Side-chain substitutions in a minibinder against an ArsR-type helix-turn-helix protein

A binding site made largely of polar side chains poses a chemical problem: each group that a binder covers loses water, and the new contacts must repay that cost. The site considered here, on an HTH arsR-type domain-containing protein from Alphaproteobacteria, is mostly helical and mixes charged residues, histidines and hydroxyl groups with a few aliphatic side chains.

Target sequence: MKLEQAAKQLEALGNPTRLKLYRILVRAGEAGKPVGTLQENLGIAASTLSHHLHRLILTGLVSQERQATTLICRANYPIMRDLVGFLADECCADAASNPAAGEAAA

Starting design, an 80-residue minibinder: NNMTRAELLAELERLAARLIDLLAERYLDRGNGDEWARRSDAVVNIAESMVASGTPAEVRAEVERFERAVRRLERLNAAQ

A model of the two together, with the target as the first chain:
């Protein structure tokens, strides 16, 4: 995952409404959630929800599929996993080369 | 004034939806998705703030501001 991609994804998630929306979709699993259900859960206007979804879709964190008369929204789990892994990768690699300077010598 | 807070908020959200569409025509559809995102977020943030805590006077002021922005964008997009 490139730094620029991760930055755009984090910027999109840096909104409380979008973060709440994203967490609802993450909990939903592969079945996803209909747009109407998301609107009811969030208590926001349809135009506002459409905007938030579009922001997440542009980053790849969310996908949307039309099933008959319903739009189904899903979290992209591989992309979510990559983002979390990017943040955690190489944890503490630049920590002092003297591991815990004597106190952790155990 | 003749409009309730709820009526003003409904109008504000209608205008917000129109603004987001006009901004998409001007920025997103022309390959400038970052500008669309910034401008559309600003519109949504104002609308959500007015829902949460806007007085009727504050909501009315934002309705008027959004109306002017809509008309400006309609003219700019029509001149394309």
């Amino acid at each position: 995952m490139k730094l620029e991609q991760a930055a755009k994804q984090l910027e999109a998630l840096g909104n409380p409404t979008r973060l709440k929306l994203y967490r609802i979709l993450v909990r939903a699993g592969e079945a996803g959630k209909p747009v109407g259900t998301l609107q009811e859960n969030l208590g926001i206007a349809a135009s506002t929800l459409s905007h938030h979804l579009h922001r997440l879709i542009l980053t790849g964190l969310v996908s949307q599929e039309r099933q008959a008369t319903t739009l189904i929204c899903r979290a992209n789990y591989p992309i979510m996993r990559d983002l979390v892994g990017f943040l955690a990768d190489e944890c503490c690699a630049d920590a002092a080369s003297n591991p815990a300077a004597g106190e952790a010598a155990a | 004034n003749n409009m309730t807070r709820a009526e003003l908020l409904a109008e504000l959200e209608r205008l917000a939806a129109r603004l987001i569409d006009l901004l998409a025509e001007r920025y997103l559809d022309r390959g400038n998705g970052d500008e669309w995102a910034r401008r559309s977020d600003a519109v949504v943030n104002i609308a959500e703030s007015m829902v949460a805590s806007g007085t009727p006077a504050e909501v009315r002021a934002e309705v008027e501001r959004f109306e002017r922005a809509v008309r400006r964008l309609e003219r700019l997009n029509a001149a394309q």

All structures and changes in binding described here are predicted, and none is measured.

In the starting design, binder helix 1 sets E13 against target A45 and I20 against target H51. On helix 2, W36 lies across target H51, H54, R55 and L58, while A37 meets target R55 and V44 meets target H51. The same helix carries several acids. D34 pairs with target K8, D41 pairs with target R18 and R55 and hydrogen-bonds to H51, and E48 touches target T48 and hydrogen-bonds to H52. Each candidate makes one substitution in the running best binder and is compared with it.

1. V44H replaces a helix 2 valine that rests against target H51. The substitution is predicted to weaken binding greatly, and the starting design remains the running best. No reliable bound arrangement emerges, so the cause can only be inferred: an imidazole may be too bulky for the space beside the target histidine.

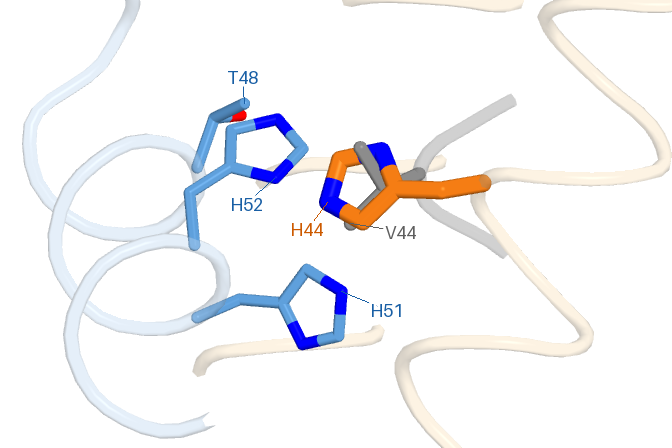
V44H is shown with target T48, H51 and H52, with the old side chain in gray, the new one in orange and target residues in blue. The close-ups each come from a single predicted structure, whose polar contacts are dashed; the discussion ignores those that don't recur across predictions.

2. A37D puts a carboxylate on helix 2 where a methyl group contacts target R55. The candidate underperforms in silico and is set aside. Its placement on the target is uncertain. Although an acid could in principle pair with the arginine, this one may crowd it or repel the binder's nearby D34 and D41.

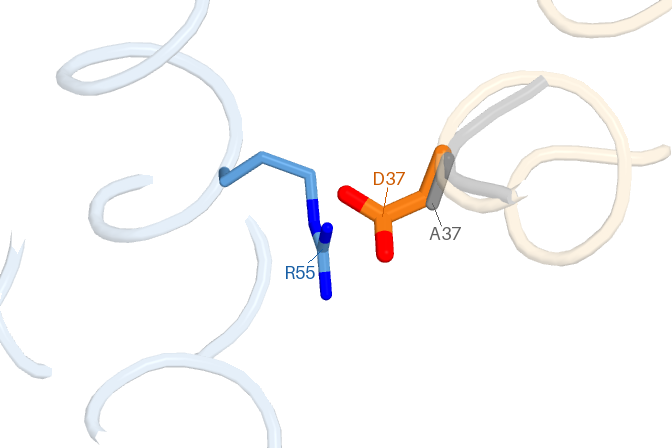
A37D is laid onto the earlier design's pose, beside target R55.

3. L28Y exchanges a helix 1 leucine, which only grazes target H54 and L58, for tyrosine. The change is computed to be unfavorable, so leucine stays. The complex cannot be modelled with confidence, but a long, rigid ring may fit this edge of the interface less well than leucine does.

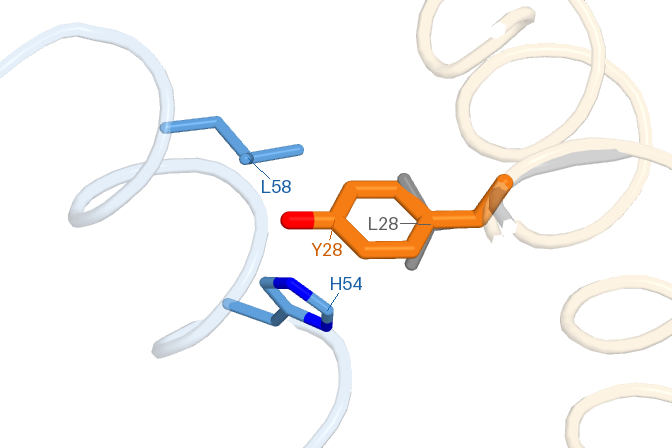
L28Y is superimposed on the earlier design's pose, with target H54 and L58.

4. I20F introduces an aromatic ring on helix 1, where isoleucine lies against target H51. This is expected to enhance affinity greatly, and the candidate becomes the running best. F20 contacts target S47 as well as H51, and binder V44 gains contact with target T48. The broad, flat ring probably covers this stretch of target helix more fully than a branched aliphatic group can.

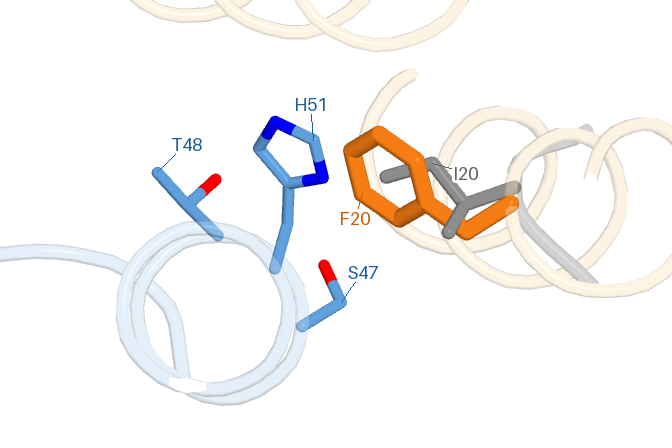
I20F is shown with target S47, T48 and H51.

5. E13S shortens and neutralizes a helix 1 glutamate that, in the running best, touches target A45 and hydrogen-bonds to S47. The candidate is expected to be a weaker binder and is dropped. Serine scarcely reaches either target residue, although binder E48 gains a hydrogen bond to target T17. Loss of the carboxylate's bond to the target serine is the likely cost.

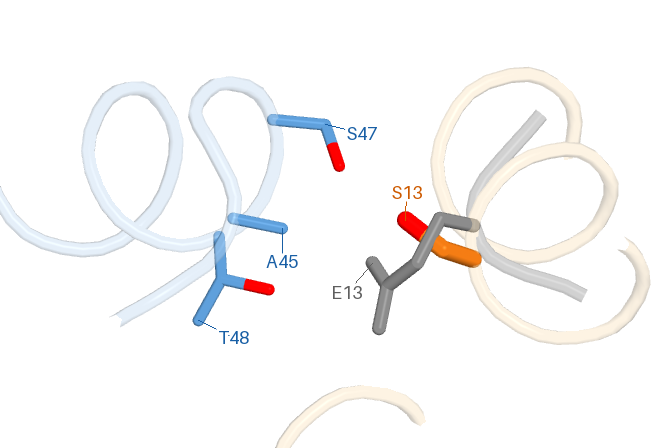
E13S is shown with target A45, S47 and T48.

6. A47V enlarges a helix 2 alanine that has no persistent contact with the target. Predicted binding is essentially unchanged, and alanine is retained. The valine also stays off the target. Elsewhere, binder N45 and E48 gain hydrogen bonds to target N15 and T17, respectively, while binder E13 loses its bond to target S47 and binder V44 and E48 lose contact with target T48. These shifts may offset one another.

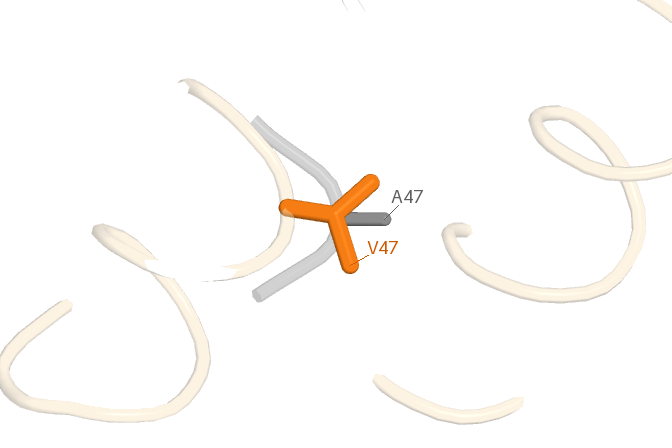
A47V is shown with no target residue near enough to draw.

7. E48L places a hydrocarbon side chain on helix 2, where glutamate lies against target T48 and hydrogen-bonds to H52. The substitution is expected to reduce affinity sharply and is not kept. The model gives no dependable binding geometry. Leucine cannot form the bond to the histidine, which suggests that this site needs a polar partner.

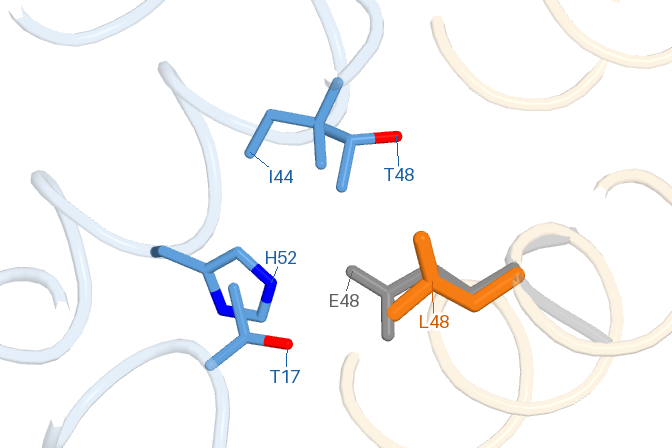
E48L is laid onto the earlier design's pose, with target T17, I44, T48 and H52.

8. V44A trims the valine that now contacts target T48, H51 and H52. The candidate outperforms the running best in silico and replaces it, carrying both I20F and V44A. Alanine only brushes those residues, but binder F20 gains contact with target T48 and binder E48 bonds to target T17, while binder E13 shifts its packing from target A45 to S47. A smaller side chain plausibly lets its neighbors settle more closely onto the target.

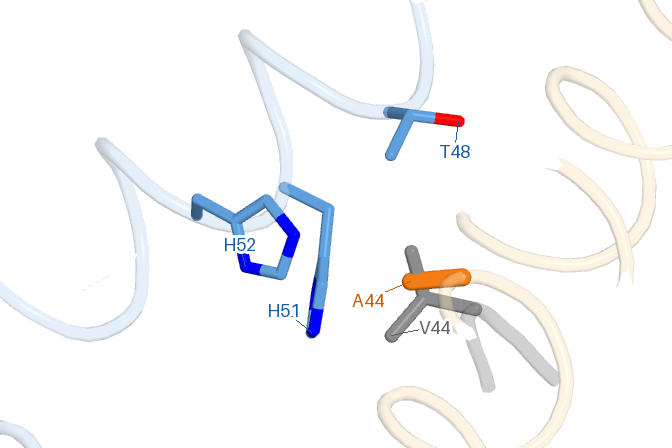
V44A is shown with target T48, H51 and H52.

9. E48D removes a methylene from the glutamate, which now hydrogen-bonds to target T17 and H52 and lies against T17, I44 and T48. It is predicted to weaken binding, so glutamate stays. Aspartate touches target I44 and bonds to T48 and H52 but no longer reaches T17, and binder A44 gains contact with target T48 and H51. Because the charge is preserved, length appears to matter here too.

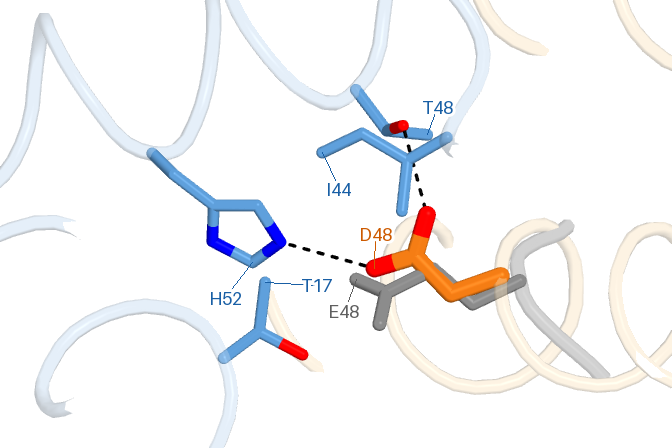
E48D is shown with target T17, I44, T48 and H52.

10. S40T adds a methyl group to a helix 2 serine in marginal contact with target H51. The change is computed to be unfavorable and is discarded. Threonine sits more fully against the histidine, so the contacts do not explain the result. Its beta branch may be awkward within the helix.

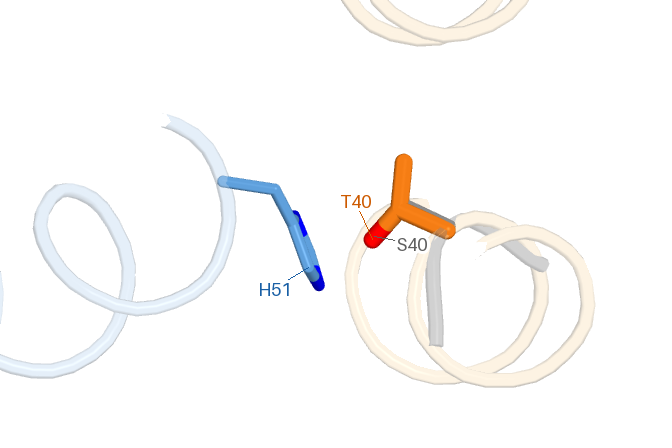
S40T is shown beside target H51.

11. A17Y installs a large aromatic group on helix 1, where alanine lightly touches target S47. The candidate underperforms in silico, and alanine is kept. Tyrosine contacts target A46 and S47 and bonds to the S47 backbone, and binder A44 gains contact with target H51. However, binder E13 loses its hydrogen bonds to target S47, and binder F20 loses contact with target T48. The ring seems to displace interactions worth more than those it adds.

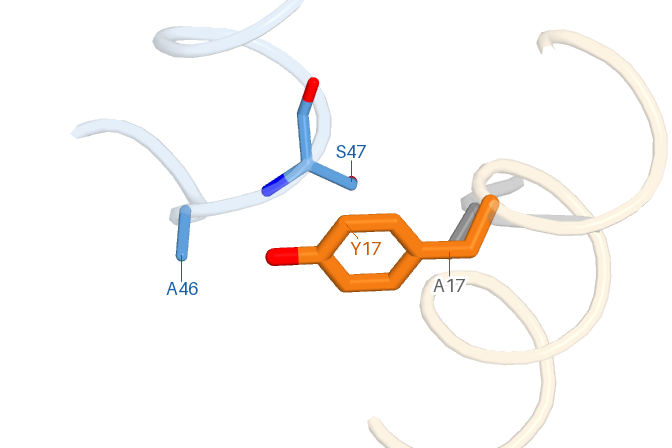
A17Y is shown with target A46 and S47.

12. E13D shortens the glutamate that rests on target S47 and hydrogen-bonds to its side chain and backbone. This is predicted to strengthen binding, and D13 joins F20 and A44 in the running best. Aspartate preserves those bonds, packs against target A45 and adds a bond from its own backbone to target S47. The shorter acid probably draws helix 1 closer to the junction of the target's loop and helix.

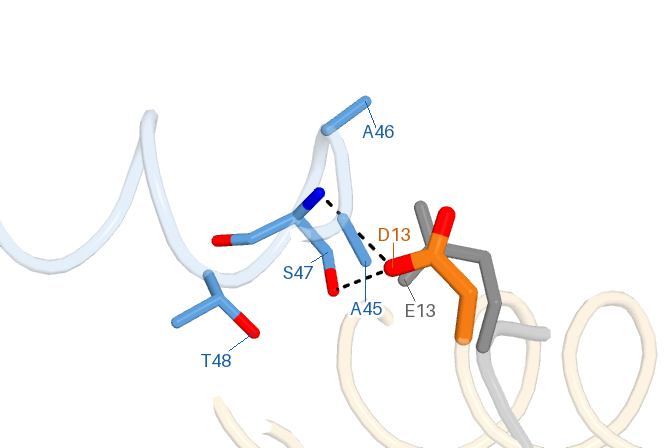
E13D is shown with target A45, A46, S47 and T48.

13. W36K substitutes lysine for the helix 2 tryptophan that covers target H54, R55 and L58. The candidate is expected to be a much weaker binder and is rejected. It cannot be placed reliably on the target. Likely causes are the loss of a broad packing surface and the arrival of a positive charge beside target R55.

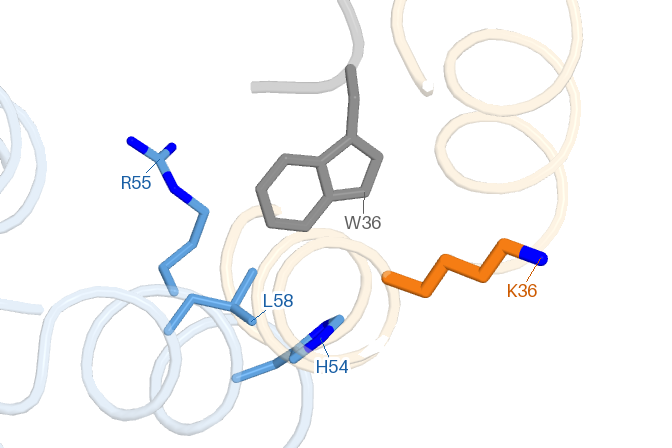
W36K is superimposed on the earlier design's pose, with target H54, R55 and L58.

14. D41N converts to an amide the helix 2 carboxylate that forms salt bridges with target R18 and R55 and bonds to H51. The substitution is computed to be strongly unfavorable, and aspartate remains. Asparagine hydrogen-bonds to the arginines but cannot balance their charge. Binder S40 picks up a bond to target H51, while binder L28 and W36 lose contact with target L58 and H54, respectively. Since side-chain size hardly changes, the missing charge is the probable cause.

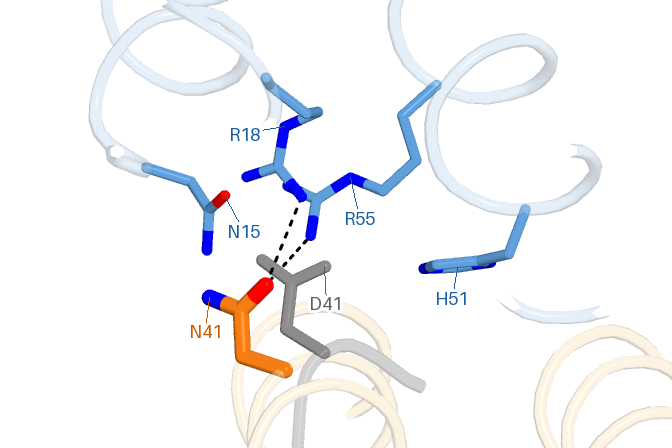
D41N is shown with target N15, R18, H51 and R55.

15. F20Y adds a hydroxyl to the ring that spans target S47, T48 and H51. The candidate performs about as well in silico as the running best, which keeps phenylalanine. Tyrosine makes the same packing contacts and also hydrogen-bonds to target T48. That bond may do little more than repay the cost of stripping water from the hydroxyl.

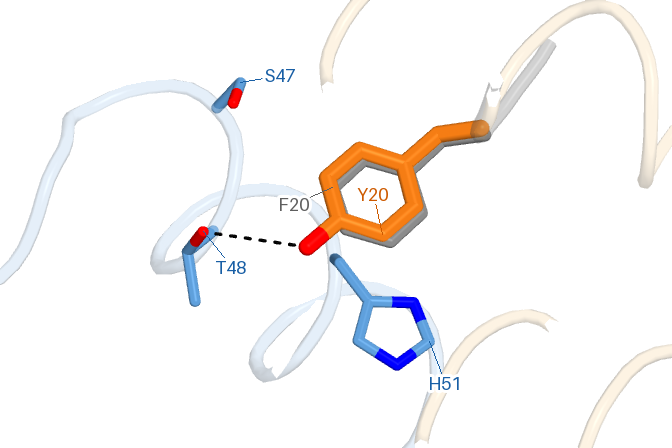
F20Y is shown with target S47, T48 and H51.

16. E48I puts a branched hydrocarbon in place of the glutamate that bonds to target T17 and H52 and contacts T17, I44 and T48. It is predicted to weaken binding severely and is not carried forward. Isoleucine packs against the same residues without the hydrogen bonds, and binder F20 loses contact with target T48. Together with E48L, this suggests that packing alone cannot replace the polar interactions.

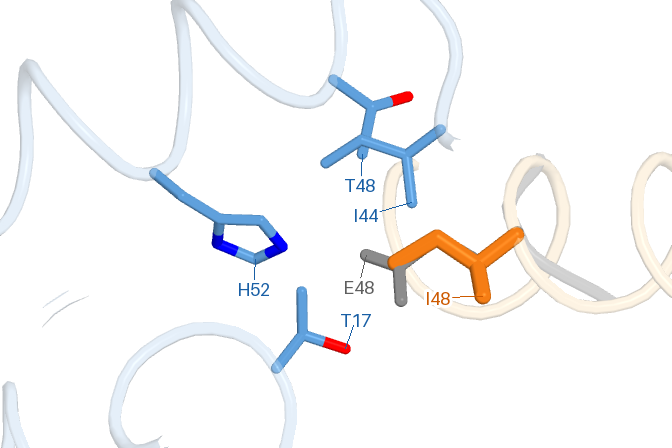
E48I is shown with target T17, I44, T48 and H52.

17. A37G removes a methyl group that by now only skims target R55. Expected affinity is about the same, and the running best retains alanine. Glycine makes a backbone hydrogen bond to the arginine, a gain perhaps offset by its lower helix propensity. Taken with A37D, the result suggests that a small, neutral residue is sufficient here.

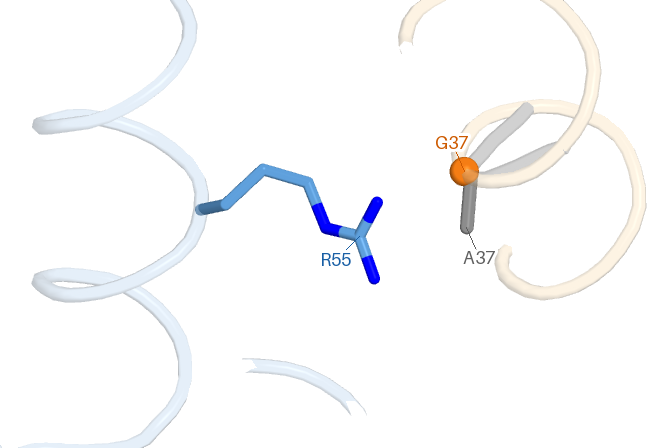
A37G is shown beside target R55.

18. F20V replaces the ring lying over target S47, T48 and H51 with a short, branched side chain. This is expected to reduce affinity greatly, so phenylalanine stays. Valine keeps only a faint contact with target H51, against which binder W36 now packs. As with the original isoleucine, an aliphatic group seems unable to cover the surface that an aromatic ring reaches.

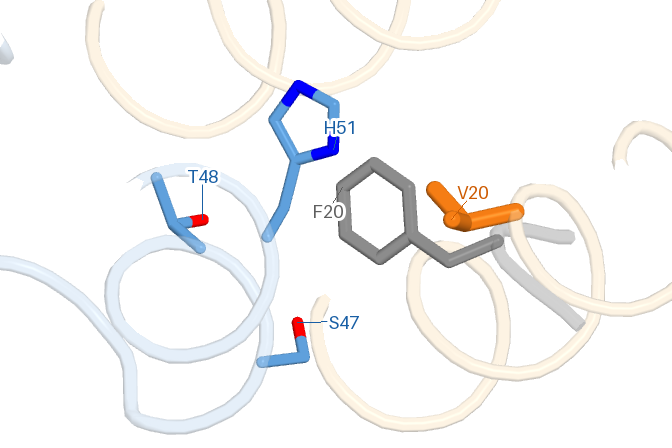
F20V is shown with target S47, T48 and H51.

The best design overall is candidate 12, which combines E13D, I20F and V44A. It is expected to be a much stronger binder than the starting design, and its interface is modelled with confidence.

Final sequence: NNMTRAELLAELDRLAARLFDLLAERYLDRGNGDEWARRSDAVANIAESMVASGTPAEVRAEVERFERAVRRLERLNAAQ

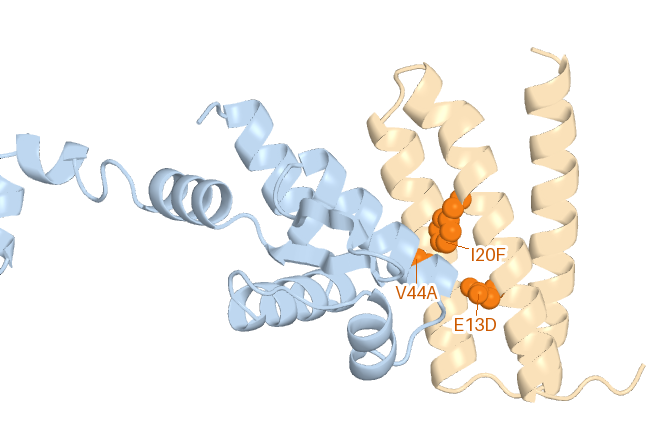
The final complex is shown with the target in pale blue, the binder in pale orange and the side chains that differ from the start as orange spheres.

Against this target, the predictions favor a binder that combines well-placed acids with aromatic packing. Binder position 41 needs a negative charge facing target R18 and R55. Position 48 does best with glutamate, which is long enough to bond to both target T17 and H52, whereas position 13 does best with the shorter aspartate against target S47. Phenylalanine or tyrosine at position 20 covers target S47, T48 and H51, and tryptophan at position 36 covers target H54, R55 and L58, with binder L28 alongside. Binder D34 pairs with target K8 but lies near the like-charged target E11, and its contribution is untested.

Between these anchors, the predictions favor small binder residues: alanine at 17 and 44, serine at 40, and alanine or glycine at 37. They disfavor added bulk at these positions, even where it makes new contacts, and they disfavor serine at 13 and tyrosine at 28. The largest predicted losses come from histidine at 44, a neutral amide at 41, an aliphatic residue at 48, lysine at 36 and valine at 20.